Tuning a minibinder against leopard gecko interleukin-1

The starting design is a helical minibinder of 63 residues that rests mainly on its third helix against interleukin-1 from the leopard gecko, Eublepharis macularius. All structures and binding effects described here come from computation rather than experiment.

Target: MDGDKVCAVPGAQAMVFRSRIWDVNQKSLYLQNDELVAGYLQGPNSALEEKIYWIPNRNFNRERFPIILSIQDGSQCLASSFSTQPVLQLESVSISDLYKDNKEDSTRFTFFRTYKNGMWRFESAAYPGWFLCTSSRSNEPVGLVQNPGSSHIIDFYFQSC

Starting design: QVNLEEIDELIKILQKNPDKLSKEDREILKRLVKAYNAVKDNKNGEEPLVKIQMYLEYLYFLL

Along that helix, the binder's Val50, Met54 and Tyr55 cover an aromatic patch formed by the target's Phe65, Tyr115 and Trp120. Binder Glu57 lies against target Phe17 and Trp54 and forms a salt bridge with Arg113, while binder Tyr58, Tyr60 and Phe61 reach the region around target Met15, Pro56 and Tyr99. From the second helix, Glu24, Asp25 and Arg31 pair with the target's Arg62, Arg58 and Glu63, respectively. Each step mutates the best design so far.

1. What does E47Y do in the binder's third helix? Result: It is predicted to be neutral and is not kept. Glu47 only grazes the target's Tyr115, whereas the new ring packs against it, but the added contact brings no evident gain.

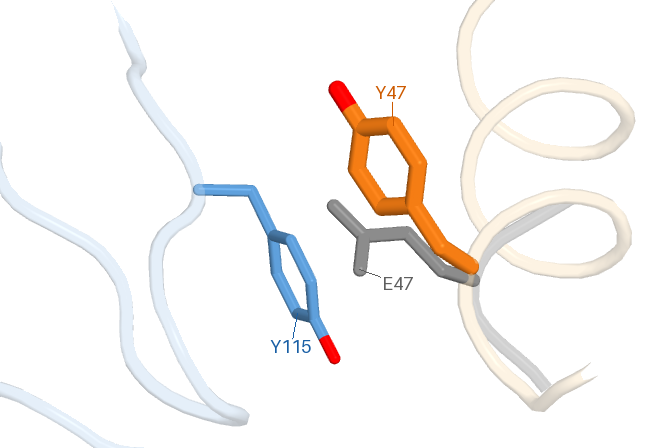
E47Y beside target Tyr115, with the old side chain gray, the new one orange and target residues blue. Throughout, dashed lines are the polar contacts of just the one model drawn; the text goes by what most predictions agree on, which may be fewer bonds.

2. How do E6D and E57D fare together? Result: The variant ranks lower, with no reliable pose. Binder Glu6 has no steady contact to lose, so the likelier cause is Asp57, which may be too short to lie along target Phe17 and Trp54 and reach Arg113.

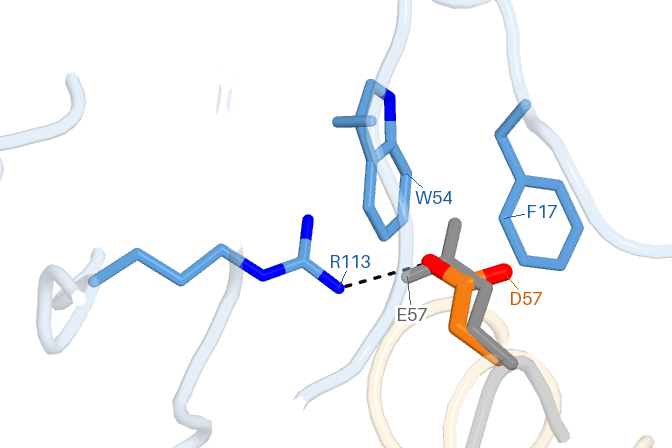
E57D with target Phe17, Trp54 and Arg113.

3. What follows from V2F, Y58F and L62M? Result: The design scores about level, and the mutations are dropped. Binder position 2 stays off the interface. Phe58 keeps Tyr58's contact with target Pro56 and adds Arg62, Phe65 and Pro66, but lacks the backbone hydrogen bond to target Arg58. Binder Met62 newly touches that arginine. Gains and losses may cancel.

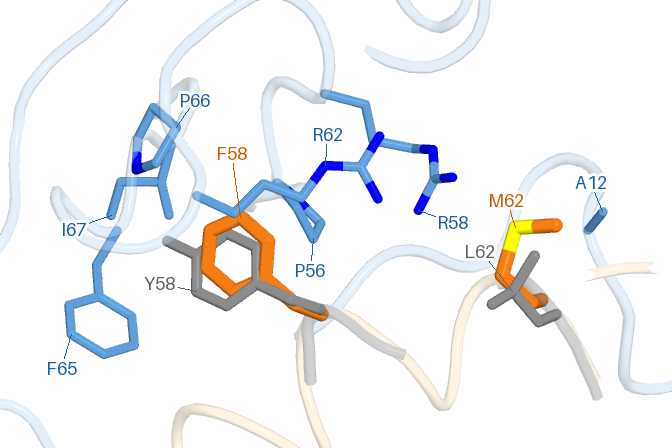
Y58F and L62M among target Pro56, Arg58, Arg62, Phe65 and Pro66.

4. What happens with E24K, Q53P and Y60F? Result: This is a far poorer predicted binder, and its placement is uncertain. Lys24 puts a positive charge where a glutamate paired with target Arg62. Pro53 removes the side chain that hydrogen-bonded to target Ser160 and probably distorts the helix. Phe60 removes a hydroxyl from the ring lying on target Val6, Met15 and Phe17. Their effects cannot be separated.

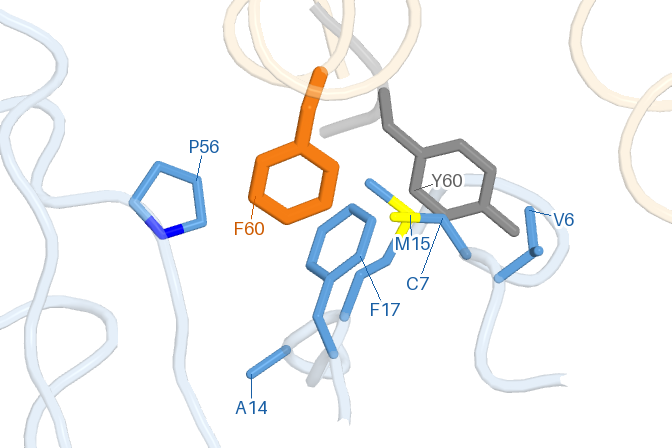
Y60F near target Val6, Met15 and Phe17.

5. How does the design respond to E24N and E57Y? Result: It scores below the best design so far and has no dependable pose. Both mutations remove a carboxylate that paired with a target arginine, Arg62 and Arg113 respectively. The tyrosine may also be too bulky beside target Phe17 and Trp54.

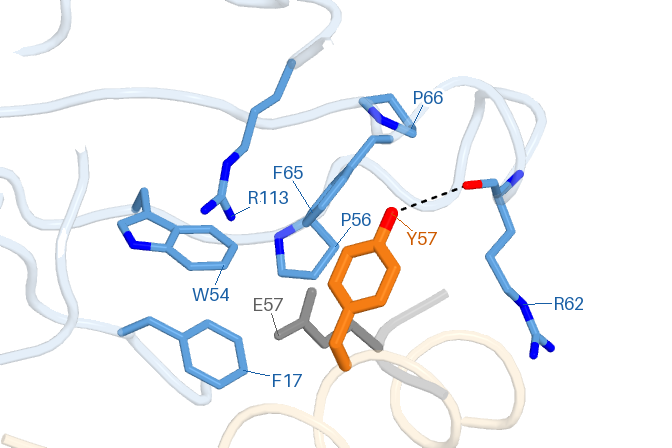
E57Y with target Phe17, Trp54 and Arg113.

6. What comes of I28D, K51D and Y55F? Result: The design is expected to be a much stronger binder, and all three are carried forward. Asp28 forms a salt bridge with target Arg62, where isoleucine only packed. Asp51 brushes target Phe65, while Lys51 had no steady contact. Phe55 keeps the tyrosine's contact with Phe65 and adds target Arg62 and Glu63. The pose shifts: binder Phe61 gains target Ile55, Glu24 stops packing on target Arg62, and Asp25 and Arg31 lose their salt bridges. A better fit around Arg62 is a plausible reason, though no mutation can be credited alone.

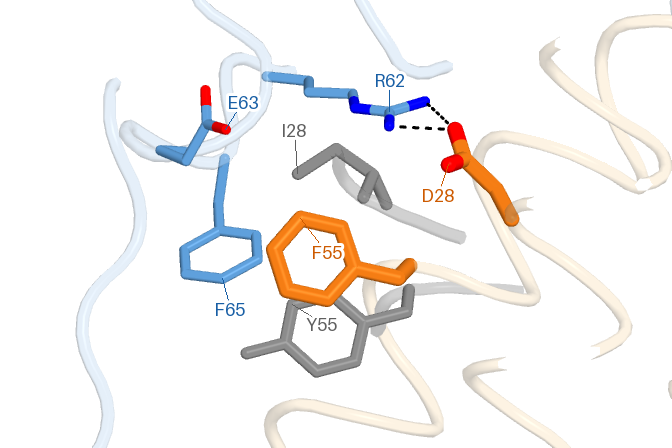
I28D and Y55F with target Arg62, Glu63 and Phe65.

7. What is the effect of F61M with L62I? Result: The pair is predicted to be strongly deleterious, leaving no trustworthy pose. Binder Phe61 packs against target Ile55, Pro56 and Tyr99, while Leu62 only skims target Arg58. Losing the ring may loosen the fit in this design, and beta-branched isoleucine suits a helix less well than leucine.

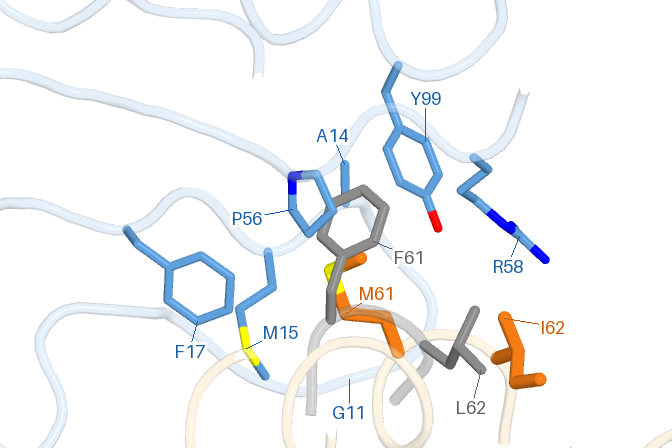
F61M and L62I near target Pro56, Arg58 and Tyr99.

8. How does M54F fare alone? Result: It ranks far lower, and the binder cannot be placed with confidence. Flexible Met54 fits against target Phe65, Arg113 and Trp120. A rigid ring may not be accommodated with the binder's present neighbouring side chains.

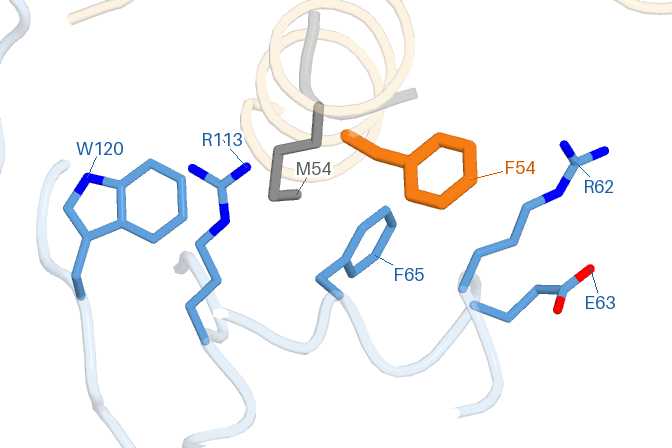
M54F laid onto the earlier design's pose, near target Phe65, Arg113 and Trp120.

9. What do E57K, Y58P and L63A do? Result: The variant scores far below the best design so far, with no credible pose. Lys57 reverses the charge facing target Arg113. Pro58 removes a ring that packs on target Arg58 and Arg62 and probably disrupts the main binding helix. Leu63 only grazes target Gln13, so its replacement likely matters least.

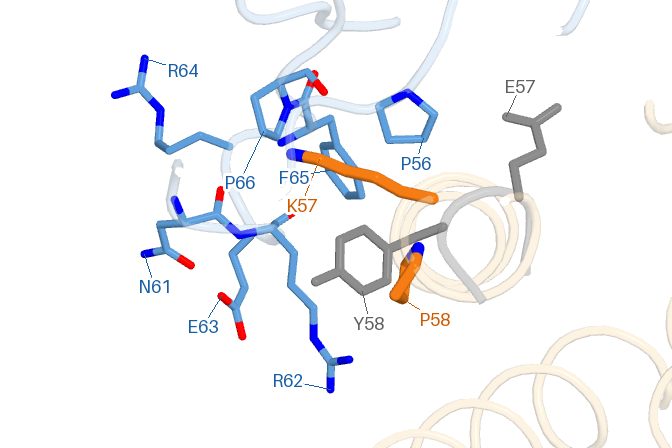
E57K and Y58P laid onto the earlier design's pose, near target Pro56, Arg62 and Phe65.

10. What about Y58D on its own? Result: It ranks far higher and is kept. The tyrosine merely packed against target Arg58 and Arg62, whereas the aspartate forms salt bridges with both, plus a backbone hydrogen bond to Arg58. Binder Asp25 regains its bridge to that arginine, and Phe61 and Leu62 pack against it too. A compact negative side chain appears to suit this positive site.

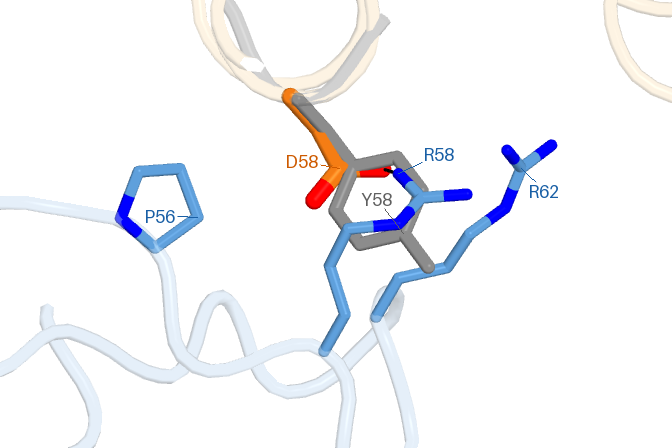
Y58D with target Pro56, Arg58 and Arg62.

11. What happens when M54F and F61M are combined? Result: The design is a better predicted binder, and both are carried forward. Phe54 keeps target Phe65 but trades Arg113 and Trp120 for Pro56, Arg62, Pro66 and Ile67. Met61 retains target Met15, Ile55, Pro56 and Tyr99, gives up Ala14 and Arg58, and adds a backbone hydrogen bond to Tyr99. Binder Asp58 gains contact with Pro56, while Asp25 and Glu57 lose their salt bridges. Both mutations appeared in much lower-ranking variants in steps 7 and 8, so context matters. Perhaps removing the binder's Tyr58 frees room for Phe54, or the two mutations complement each other.

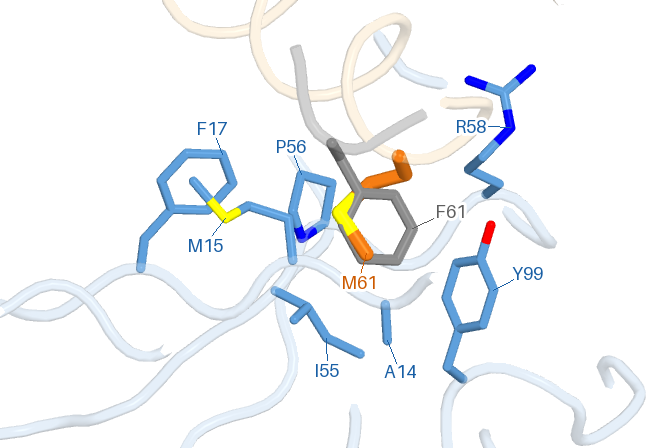
F61M among target Met15, Ile55, Pro56 and Tyr99.

12. How does F54D compare? Result: A much weaker binder is expected, and no pose is reliable. The ring's packing around target Pro56, Phe65, Pro66 and Ile67 is forfeited, and a charge is probably costly in such a nonpolar spot.

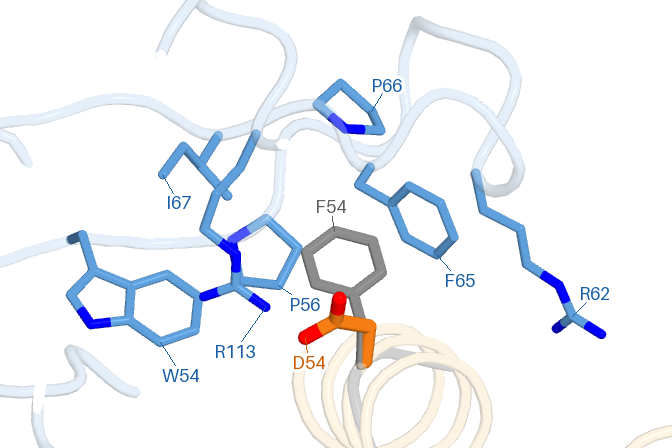
F54D laid onto the earlier design's pose, near target Pro56, Phe65, Pro66 and Ile67.

13. What does E57Q change? Result: The ranking holds about steady, and Glu57 stays. Glutamine packs against target Phe17 and Trp54 just as glutamate does. Elsewhere, binder Glu6 touches target Lys5 and Phe54 touches target Trp54. With the Arg113 bridge already gone, shape seems to matter more than negative charge.

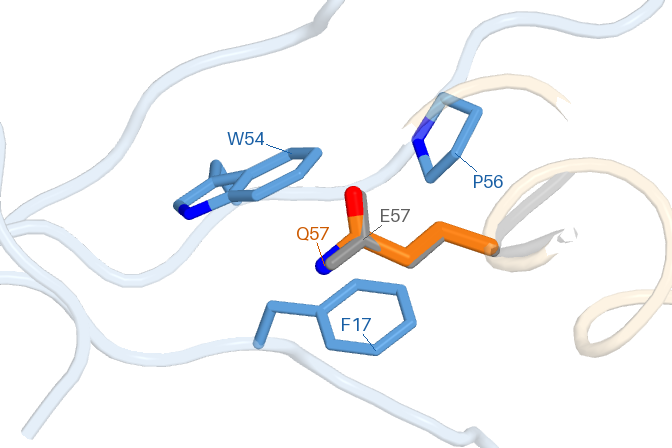
E57Q with target Phe17, Trp54 and Pro56.

14. Where do F54N and D58Y leave the design? Result: It ranks far lower, without a convincing pose. Asn54 gives up the ring beside target Pro56 and Phe65, and Tyr58 cannot form the salt bridge to target Arg58. Undoing step 10 may account for much of the drop, but it is not tested alone here.

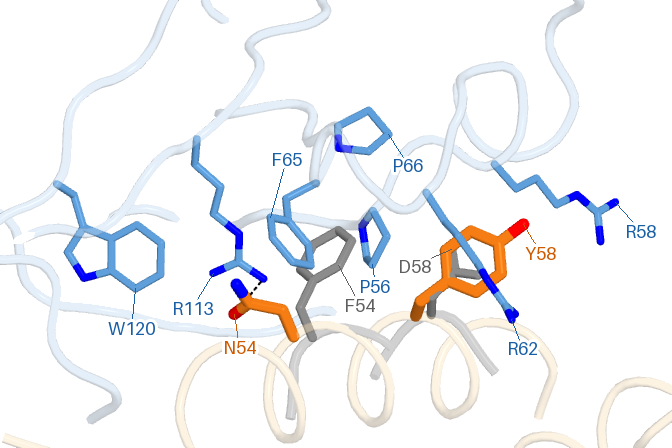
F54N and D58Y near target Pro56, Arg58, Arg62 and Phe65.

15. What does L32F do in the second helix? Result: It is predicted to make little difference and is set aside. The ring packs on target Arg62, which leucine only grazed, but binder Arg31 now sits near that same positive charge, possibly offsetting the gain.

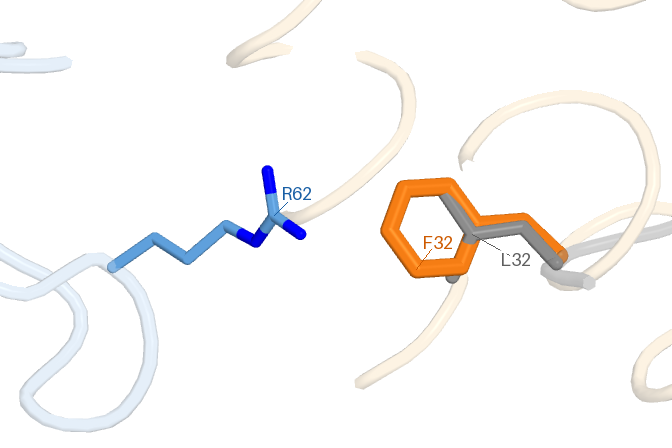
L32F beside target Arg62.

16. How do D28W, F54Y and E57W perform? Result: The variant is a far poorer predicted binder. Trp28 replaces the salt bridge to target Arg62 with packing. Tyr54 keeps most of Phe54's contacts and hydrogen-bonds to the backbone of target Pro66, and Trp57 still meets target Phe17 and Trp54. However, the pose shifts, with binder Asp58 leaving target Pro56 and Met61 leaving target Met15. Added bulk and the lost charge pair are both plausible causes.

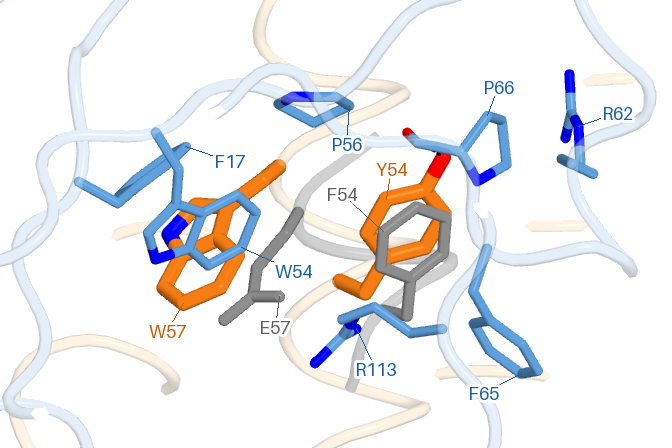
F54Y and E57W among target Phe17, Trp54, Pro56, Phe65 and Pro66.

17. What is the outcome of V50Q, D51Q and F54N? Result: The set scores about the same and is not adopted. Gln50 keeps target Tyr115 and Trp120, and Gln51 keeps Phe65. Asn54 packs less widely than the ring but retains Phe65 and hydrogen-bonds to target Arg113. Binder Glu57 regains its bridge to Arg113 and Glu47 reaches target Lys116 and Asn117, while Asp58 loses contact with target Pro56. Polar contacts apparently can compensate for the ring, which points to D58Y as the likelier problem in step 14.

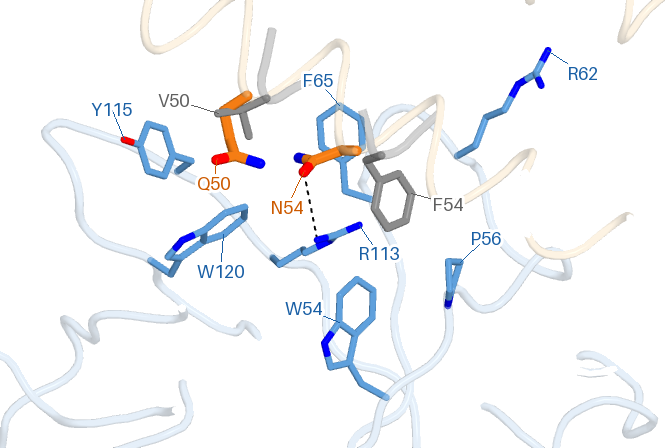
F54N and V50Q with target Phe65, Arg113, Tyr115 and Trp120.

The best design overall comes from step 11 and carries I28D, K51D, M54F, Y55F, Y58D and F61M. It ranks far higher than the start, and its interface is predicted with confidence.

Final design: QVNLEEIDELIKILQKNPDKLSKEDREDLKRLVKAYNAVKDNKNGEEPLVDIQFFLEDLYMLL

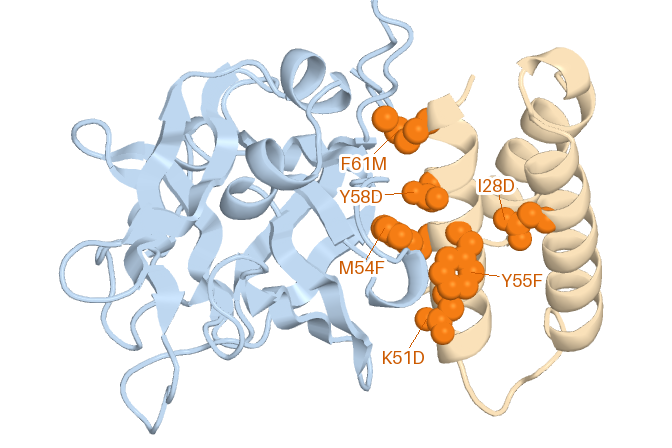
The final complex, with the target pale blue, the binder pale orange and side chains that differ from the start as orange spheres.

The predictions favor a binder that offers acidic side chains to the target's Arg58 and Arg62. Aspartate at binder position 58 has the clearest support, and Asp28, introduced with two other mutations, pairs with Arg62. Nonpolar packing surrounds these charges: binder Phe54 and Phe55 on target Phe65, Val50 on Tyr115 and Trp120, Tyr60 on Met15 and Phe17, and Met61 against Ile55, Pro56 and Tyr99. Phe54 and Met61 are favored only as a pair in a design that already has Asp58, and Asn54 is tolerated alongside Gln50 and Gln51. Position 57 suits glutamate or glutamine lying against target Phe17 and Trp54.

The predictions disfavor aspartate at position 54. On less direct evidence from combined mutations, they also argue against prolines in the third helix, positive charges facing the target's arginines, and shorter or aromatic side chains at position 57. Extra rings at positions 32 and 47 add contact without a predicted benefit.